User: Which surface of the DUF433 domain-containing protein from Bacteroidota does this 64-residue minibinder cover?

Target: MNFENKPKIGSGIYSASEIAIILRVPYRKVYTWMNKYWDGRIGKEFGSKYSWDINGKRAVSFHTFIEFYVMMRFSEAGVKPRQVLEAHRELSKMYSTAFPFARKEVLKGINSDGKHIFLKTIDGIIELNGTKQFNLDLIEIFFINLEFDKDNLASRFWPIGKDKSILVDPKRRFGHPVIDGKNIYPEIIYNHHKAGDPIAYIAHVYQISEAEVNHALEYCKAA

Starting binder: DEEIEYAARIGRKLLKISDNKQVKRFLKIYEKAKKEGFTDADKKEFVFLAKKVVIYGQLYLQNQ

Predicted complex (target, then binder):
């Protein structure tokens, strides 16, 4: 399978360092995912690279970023990278897409049909507890942070959960995390707080709630 | 579109208060793209500079 992968401003352009901050993972893990796994093993098979290397810096689209999020969740569940990459290959064929982990029906299919190809490929998930209950818990975790558009593609990502105010949307403020509604970068809030400004003052200055200030601080501290 | 024009407005305001090379470079790419469209190389550089322009604007321009 070949796919055309050109940078589009509205489809997201994310560096490895940005992704590491957003996903709260070590930079070297994201760099390995980007270069060794997606560009290397997957990209070689598809005859296309997932990343763009312009002036010595590597970047990927929002959909590739979401696939790194899915890789992160599998890693947390104890699934080895080889198994994740094999599942990606098989699901790419089954659903005729270069971005299977960014598709809602793929992630739901893992949940509802865990005994087919995916179970044979990701045997570690089922083997850990030997029941579909573990698969349901894992798959629900995928959906905690994701929104999908009308075409069932991942469209928005909530780094600290949908109940908090921090949103990543490739169409807003160039895809950088924002406080939803006001589109303020959370680093702005964090810098004020670090300088000694009280939460109530920051909330007043930026015309946001104290809860939204605290969500921005939570996001920045955990990064 | 709307996000690009927002960042361009911020960049112009920032140059009134500082001589920032990154903001100048951002606006240069913006003006080129208005005439000729974006190349793939320019899209990547533009997005990273735009994020910095937005940060600088939110830090240094009055919004209250």
């Amino acid at each position: 399978m070949n796919f055309e992968n050109k940078p589009k401003i509205g489809s997201g352009i994310y560096s490895a360092s940005e992704i590491a901050i957003i996903l709260r993972v070590p930079y070297r893990k994201v760099y390995t995912w980007m270069n060794k796994y997606w560009d290397g093993r997957i990209g070689k098979e598809f005859g296309s690279k997932y990343s763009w290397d312009i002036n010595g810096k590597r970047a990927v689209s929002f959909h590739t970023f979401i696939e790194f999020y899915v890789m992160m969740r599998f890693s947390e569940a104890g699934v080895k990278p080889r198994q994740v990459l094999e599942a990606h290959r098989e699901l790419s064929k089954m659903y005729s897409t270069a971005f299977p982990f960014a598709r809602k029906e793929v992630l739901k299919g893992i949940n509802s049909d865990g005994k087919h190809i995916f179970l044979k490929t990701i045997d570690g998930i089922i083997e850990l507890n030997g029941t579909k209950q573990f698969n349901l818990d894992l798959i629900e975790i995928f959906f905690i942070n994701l929104e999908f558009d009308k075409d069932n593609l991942a469209s928005r990502f909530w780094p600290i959960g949908k109940d908090k105010s921090i949103l990543v949307d490739p169409k807003r403020r160039f895809g950088h995390p924002v406080i939803d509604g006001k589109n303020i970068y959370p680093e702005i809030i964090y810098n004020h707080h670090k300088a000694g400004d009280p939460i109530a003052y920051i909330a007043h200055v930026y015309q946001i709630s104290e809860a939204e200030v605290n969500h921005a601080l939570e996001y920045c501290k955990a990064a | 579109d709307e996000e690009i024009e927002y960042a361009a407005r911020i960049g112009r305001k920032l140059l009134k208060i500082s001589d920032n090379k990154q903001v100048k470079r951002f606006l240069k790419i913006y003006e080129k793209a208005k005439k000729e469209g974006f190349t793939d190389a320019d899209k990547k550089e533009f997005v990273f500079l735009a994020k910095k322009v937005v940060i600088y604007g939110q830090l240094y321009l009055q919004n209250q």

Advisor: It covers mostly loops, including target P7 to S15 and R172 to Y185, bordered by strand residue I54 and helical I188. The binder lays its third helix across this surface, while its first meets target R173 and F174. Every structure and outcome here is computed, and none is measured. Each mutant is compared with the template, the best design so far.

User: How does F38M+Q58E affect recognition of the target?

Advisor: Predicted recognition suffers greatly. Binder Q58, in the third helix, hydrogen-bonds to the backbone of target N183 and Y185, whereas glutamate reaches only Y185. In the binder's loop, M38 loses the phenylalanine's contact with target I9, and the whole pose shifts. Glutamate lacks glutamine's hydrogen-bond donor, which may matter, but the two replacements are not separated here.

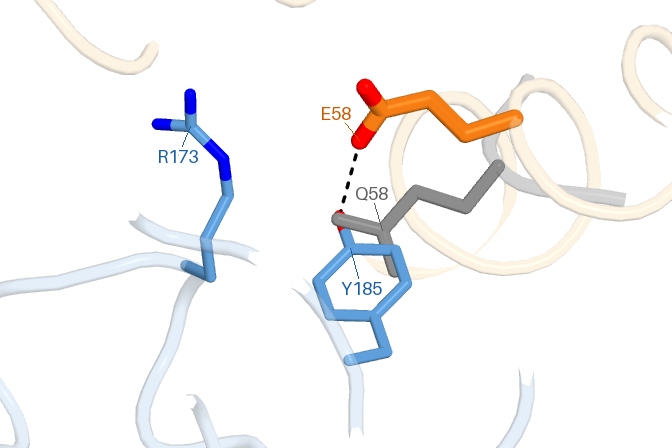
Q58E near target R173 and Y185, with the old binder laid onto the new pose, the old side chain gray, the new orange and target residues blue. Here and below, any dashes link polar atoms that lie close in one sampled model; only those that persist from model to model count as bonds in the text.

User: Should I worry about binding with F48S+Q64M?

Advisor: Yes, it is predicted to worsen sharply, and the mutant cannot be placed reliably. In the template, F48 rests against target I13, S15 and A59, while the binder's terminal Q64 has no lasting partner. Trading an aromatic ring for small, polar serine is therefore the likelier cause.

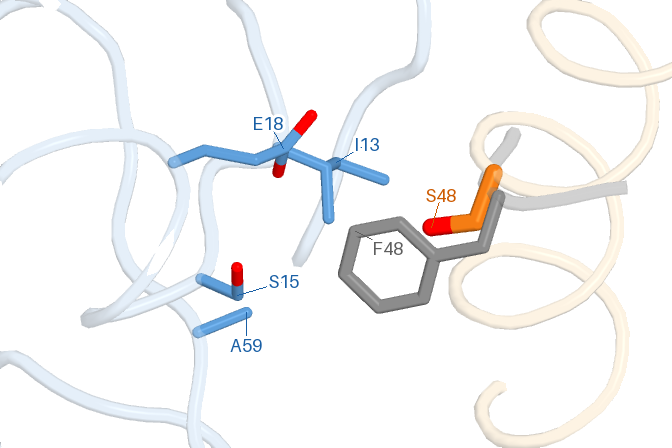
F48S laid onto the template's pose, beside target I13, S15, E18 and A59.

User: Would D40T+Q58F bind better or worse than the template?

Advisor: Far worse, by prediction, with no dependable bound arrangement. Binder D40 normally touches target P7. Phenylalanine cannot reproduce binder Q58's hydrogen bonds to the target backbone, a plausible cause, though either replacement could contribute.

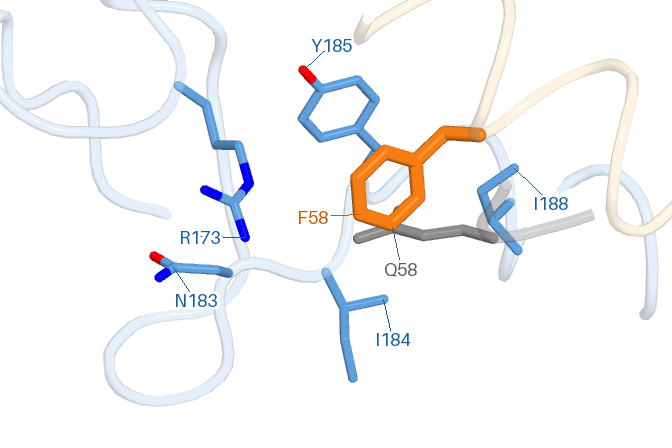
Q58F among target N183, I184, Y185 and I188.

User: Is binding better after K44I, or not?

Advisor: Better, yes, by a large predicted margin. Lysine at this third-helix position touches only target I54, while isoleucine fits against P7, I13, W52 and I54. A branched hydrocarbon probably suits this nonpolar cluster better than a flexible, charged chain. Binder D40, A41 and E45 also gain contacts with target K6, I54 and K57, respectively, although binder N63 leaves target Y206. This mutant becomes the template.

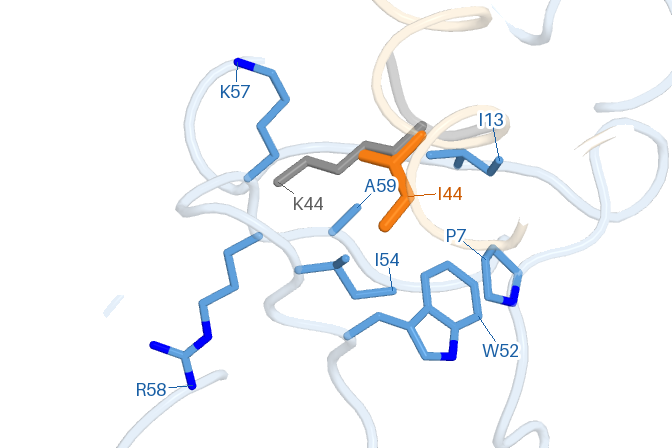
K44I with target P7, I13, W52 and I54.

User: What does I44N+A50Y do to recognition?

Advisor: It suffers badly in the prediction, which finds no convincing pose. Asparagine would put a polar amide into the nonpolar cluster around binder I44, and tyrosine might crowd target F174, where the binder's small A50 sits. Both explanations are inferences.

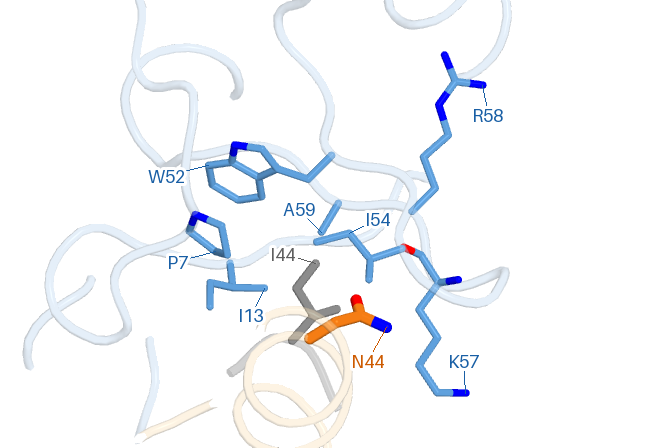
I44N laid onto the template's pose, near target P7, I13, W52 and I54.

User: Is I4V anything to worry about?

Advisor: No, it seems to leave predicted binding alone. Either side chain at this first-helix position only grazes target I9 and F174, so removing one carbon presumably costs little. The template keeps I4.

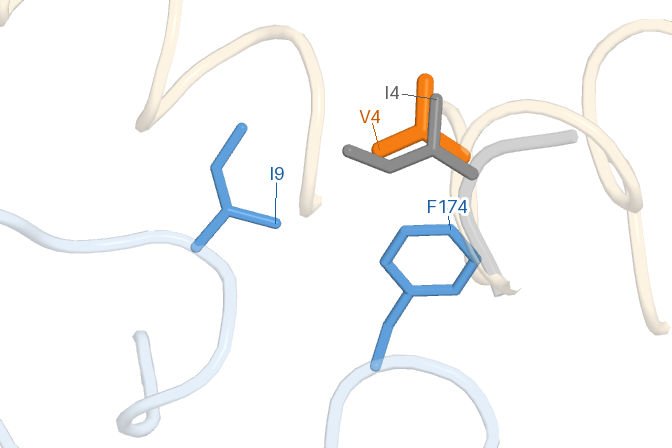
I4V beside target I9 and F174.

User: Would A41Y+V54S bind better or worse than the template?

Advisor: Worse, as modelled. Binder position 41 touches target I54 either way, so the larger ring finds no new partner. Binder V54 lies against target F174 and Y185, but serine keeps only Y185, and binder D40 loses target K6. Poorer nonpolar packing, the tyrosine's bulk, or both could be responsible.

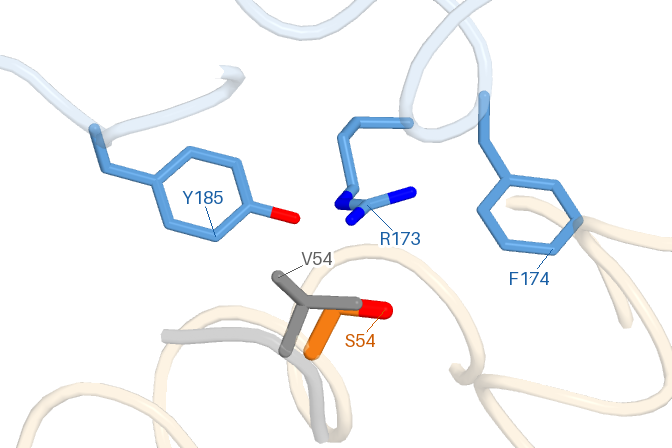
V54S near target R173, F174 and Y185.

User: Does N63M make binding better, or not?

Advisor: Not better; predicted binding is about unchanged. Neither residue in the binder's tail holds a stable contact, so methionine apparently has nothing to bury itself against. A new backbone hydrogen bond from binder Q64 to target R173 brings no evident benefit, and the template stays.

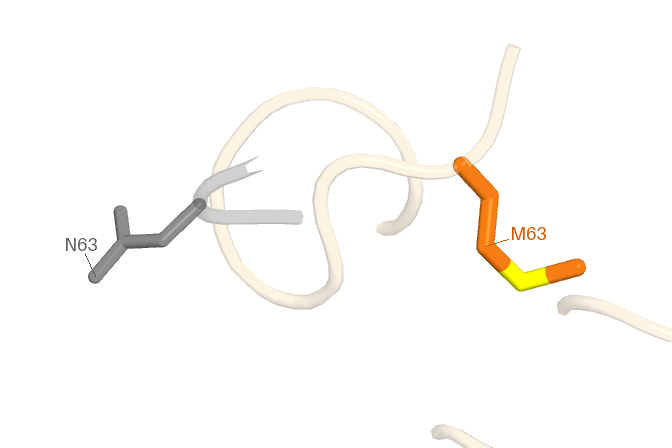
N63M, with the old binder laid onto the new pose and no target residue close enough to draw.

User: What is the effect of F38G on recognition?

Advisor: Predicted recognition looks essentially the same. Glycine gives up the loop's contact with target I9, and binder D40 and K43 let go of target K6 and P7, while binder F48 gains target A59. The ring at 38 seems dispensable, which casts suspicion on Q58E in the first mutant. The template retains F38.

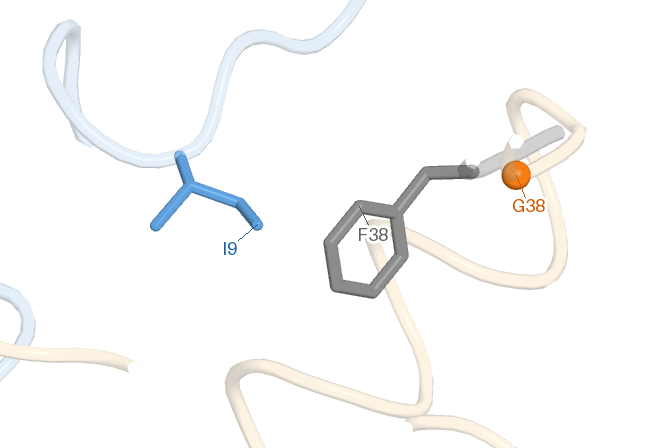
F38G beside target I9.

User: Should I be concerned about V47Y?

Advisor: Yes, binding is predicted to worsen. Binder V47, midway along the third helix, nestles among target I9, I13 and F174. Tyrosine keeps these, adds target G12 and hydrogen-bonds to the backbone of F174 and G175. The contacts do not explain the decline; perhaps the large, polar ring fits only with strain.

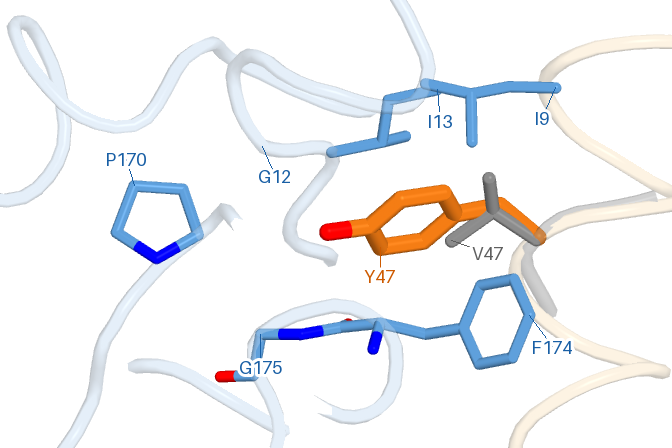
V47Y among target I9, G12, I13, F174 and G175.

User: Would Y6F bind better or worse than the template?

Advisor: Neither; the prediction is about the same. Both rings lie against target R173 from the first helix, suggesting that the hydroxyl adds little. The template keeps Y6.

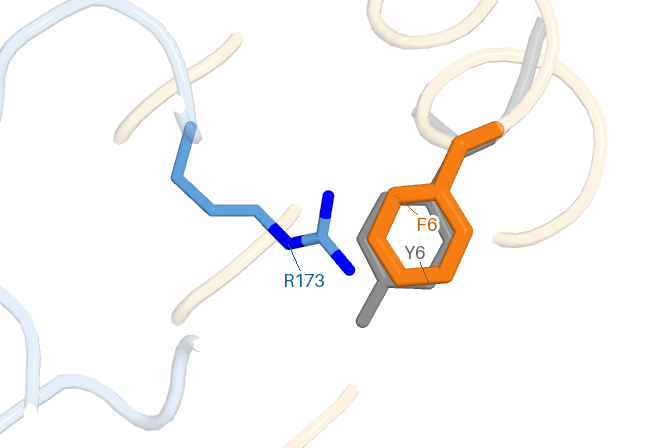
Y6F beside target R173.

User: Is binding better after F48D+A50W, or not?

Advisor: No, it is predicted to be far worse. Binder F48 covers target I13, Y14 and S15, whereas aspartate makes no lasting contact. Binder W50 keeps target F174 and adds R173, but binder E3 and A7 lose target R172 and F174. A charge probably substitutes poorly for the ring, and tryptophan may displace the first helix.

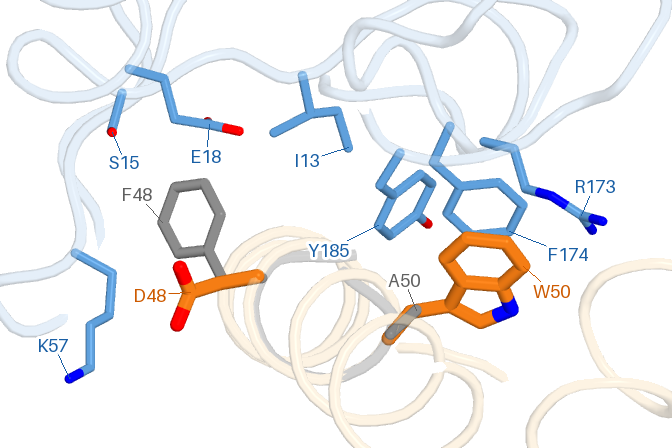
F48D+A50W with target I13, S15, R173 and F174.

User: How does recognition respond to V54T+I55F?

Advisor: It looks essentially the same in the prediction. Binder T54 keeps target Y185 but loses F174, while binder F55 adds target I188 to the isoleucine's partners, Y185 and E187. A loss and a gain may cancel, or both may be minor. The template is unchanged.

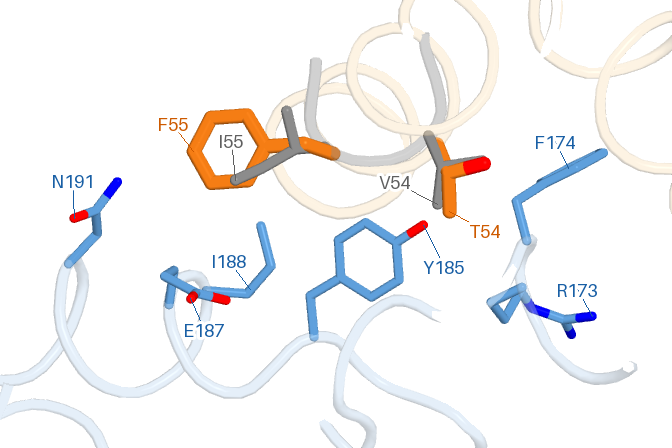
V54T+I55F near target F174, Y185, E187 and I188.

User: Should I worry about I55F+Q62G?

Advisor: No, it is expected to enhance binding. Binder F55 lies against target Y185 and I188 in place of Y185 and E187, a more nonpolar pairing. Binder Q62 has no regular partner, and glycine just brushes target Y206. Binder N63 now touches target I184 and bonds to the backbone of target K182, while binder Q58's backbone bonds to target Y206. Glycine's flexibility may let the tail settle, but neither replacement is tested alone. Both enter the template.

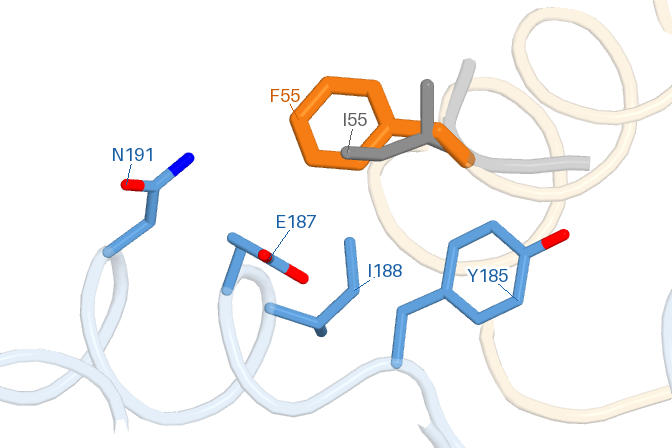
I55F with target Y185, E187, I188 and N191.

User: Would Y6R bind better or worse than this template?

Advisor: Neither, according to the prediction. The ring against target R173 gives way to a like charge, and binder E3 loses its salt bridge to that arginine. New contacts from binder E3 and I4 to target F174, and from binder I4 to target I9, may compensate. Y6 stays in the template.

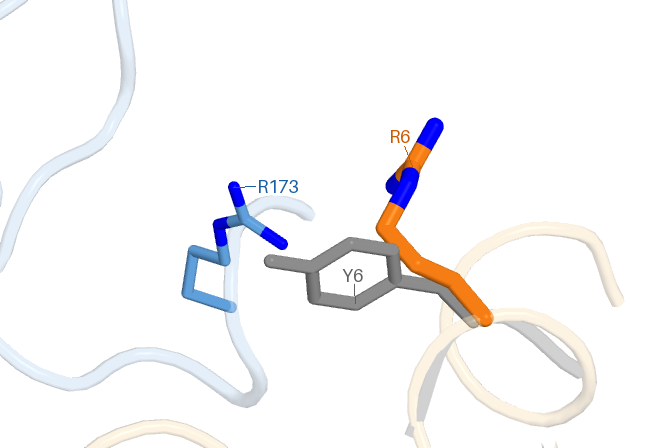
Y6R beside target R173.

User: Does D40L+Q58E improve binding, or not?

Advisor: No, modelled binding is worse. Binder L40 touches target K6 and P7 just as aspartate does. Binder E58 keeps the backbone bond to target Y185 but loses N183, I184 and Y206, and binder N63 comes away too. This again points toward the missing amide, without isolating it.

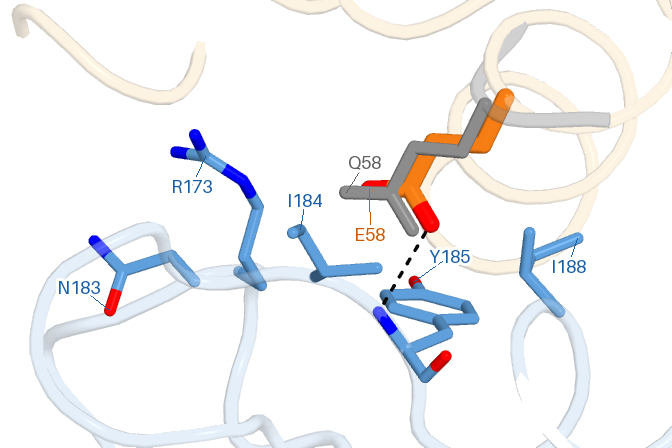
Q58E among target N183, I184, Y185 and I188.

User: What happens to recognition with E3W+A41I?

Advisor: It is predicted to suffer. Binder E3 forms a salt bridge with target R173 and bonds to its backbone. Tryptophan loses both, instead bonding to the backbone of target K171 and lying along R172 to F174. Binder I41 still touches target I54, while binder D40 loses target K6. The lost charge pair may matter, but so may bulk at 41, which A41Y+V54S also adds.

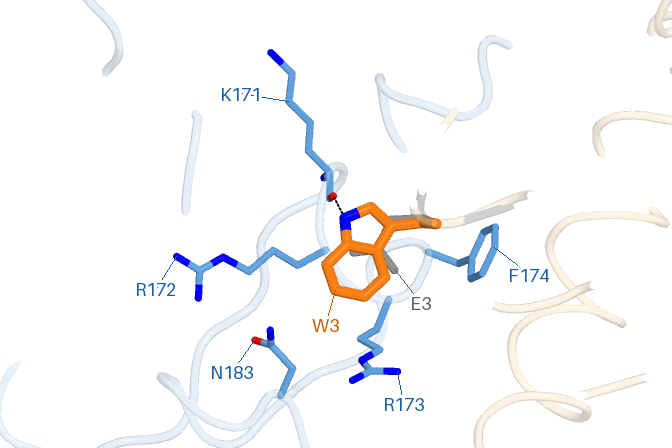
E3W near target K171, R172, R173 and F174.

User: Is Q58V+G62S a concern for binding?

Advisor: Yes, it is predicted to weaken it. Binder V58 has no side-chain hydrogen bonds to offer and retains only target I188. Binder S62 loses the faint contact with target Y206, binder N63 leaves target K182 and I184, and binder V54 leaves target F174. Losing the amide, stiffening the tail, or both could account for this.

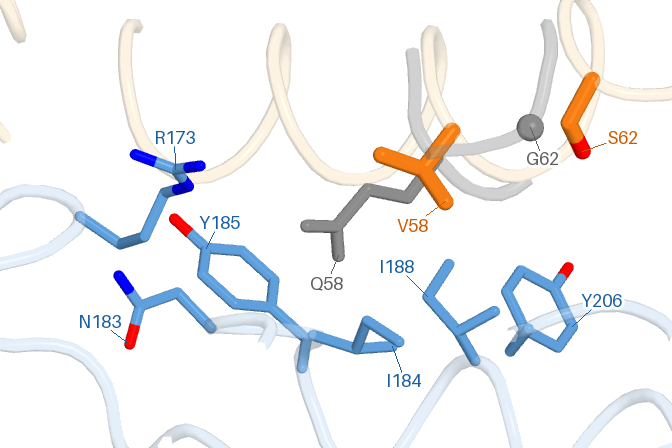
Q58V+G62S with target N183, I184, Y185, I188 and Y206.

User: Which design ranks best, and what does this target want from a binder?

Advisor: The best carries K44I+I55F+Q62G and is predicted to bind far better than the start, with a confidently modelled interface.

Its sequence is: DEEIEYAARIGRKLLKISDNKQVKRFLKIYEKAKKEGFTDADKIEFVFLAKKVVFYGQLYLGNQ

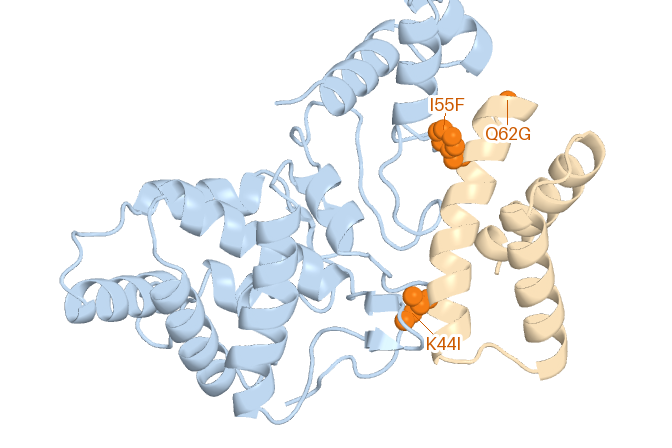
The final complex, with the target pale blue, the binder pale orange and side chains that differ from the start as orange spheres.

The predictions favor a largely nonpolar third-helix face with a few well-placed polar groups. The clearest preference is isoleucine at binder position 44, against target P7, I13, W52 and I54, and compact valine outranks tyrosine at 47. Paired replacements suggest phenylalanine at binder 48, small residues at 41 and 50, and phenylalanine at 55 together with glycine at 62.

Among polar contacts, they appear to favor binder Q58 for the backbone of target N183 and Y185, and possibly binder E3 for target R173. Binder K51 pairs with target E18, but no mutant tests it. Binder positions 4, 6, 38 and 63 tolerate the single replacements tried. The predictions disfavor mutants that put small polar or charged residues at 44 or 48, add bulk at 47 or 50, or remove the amide at 58.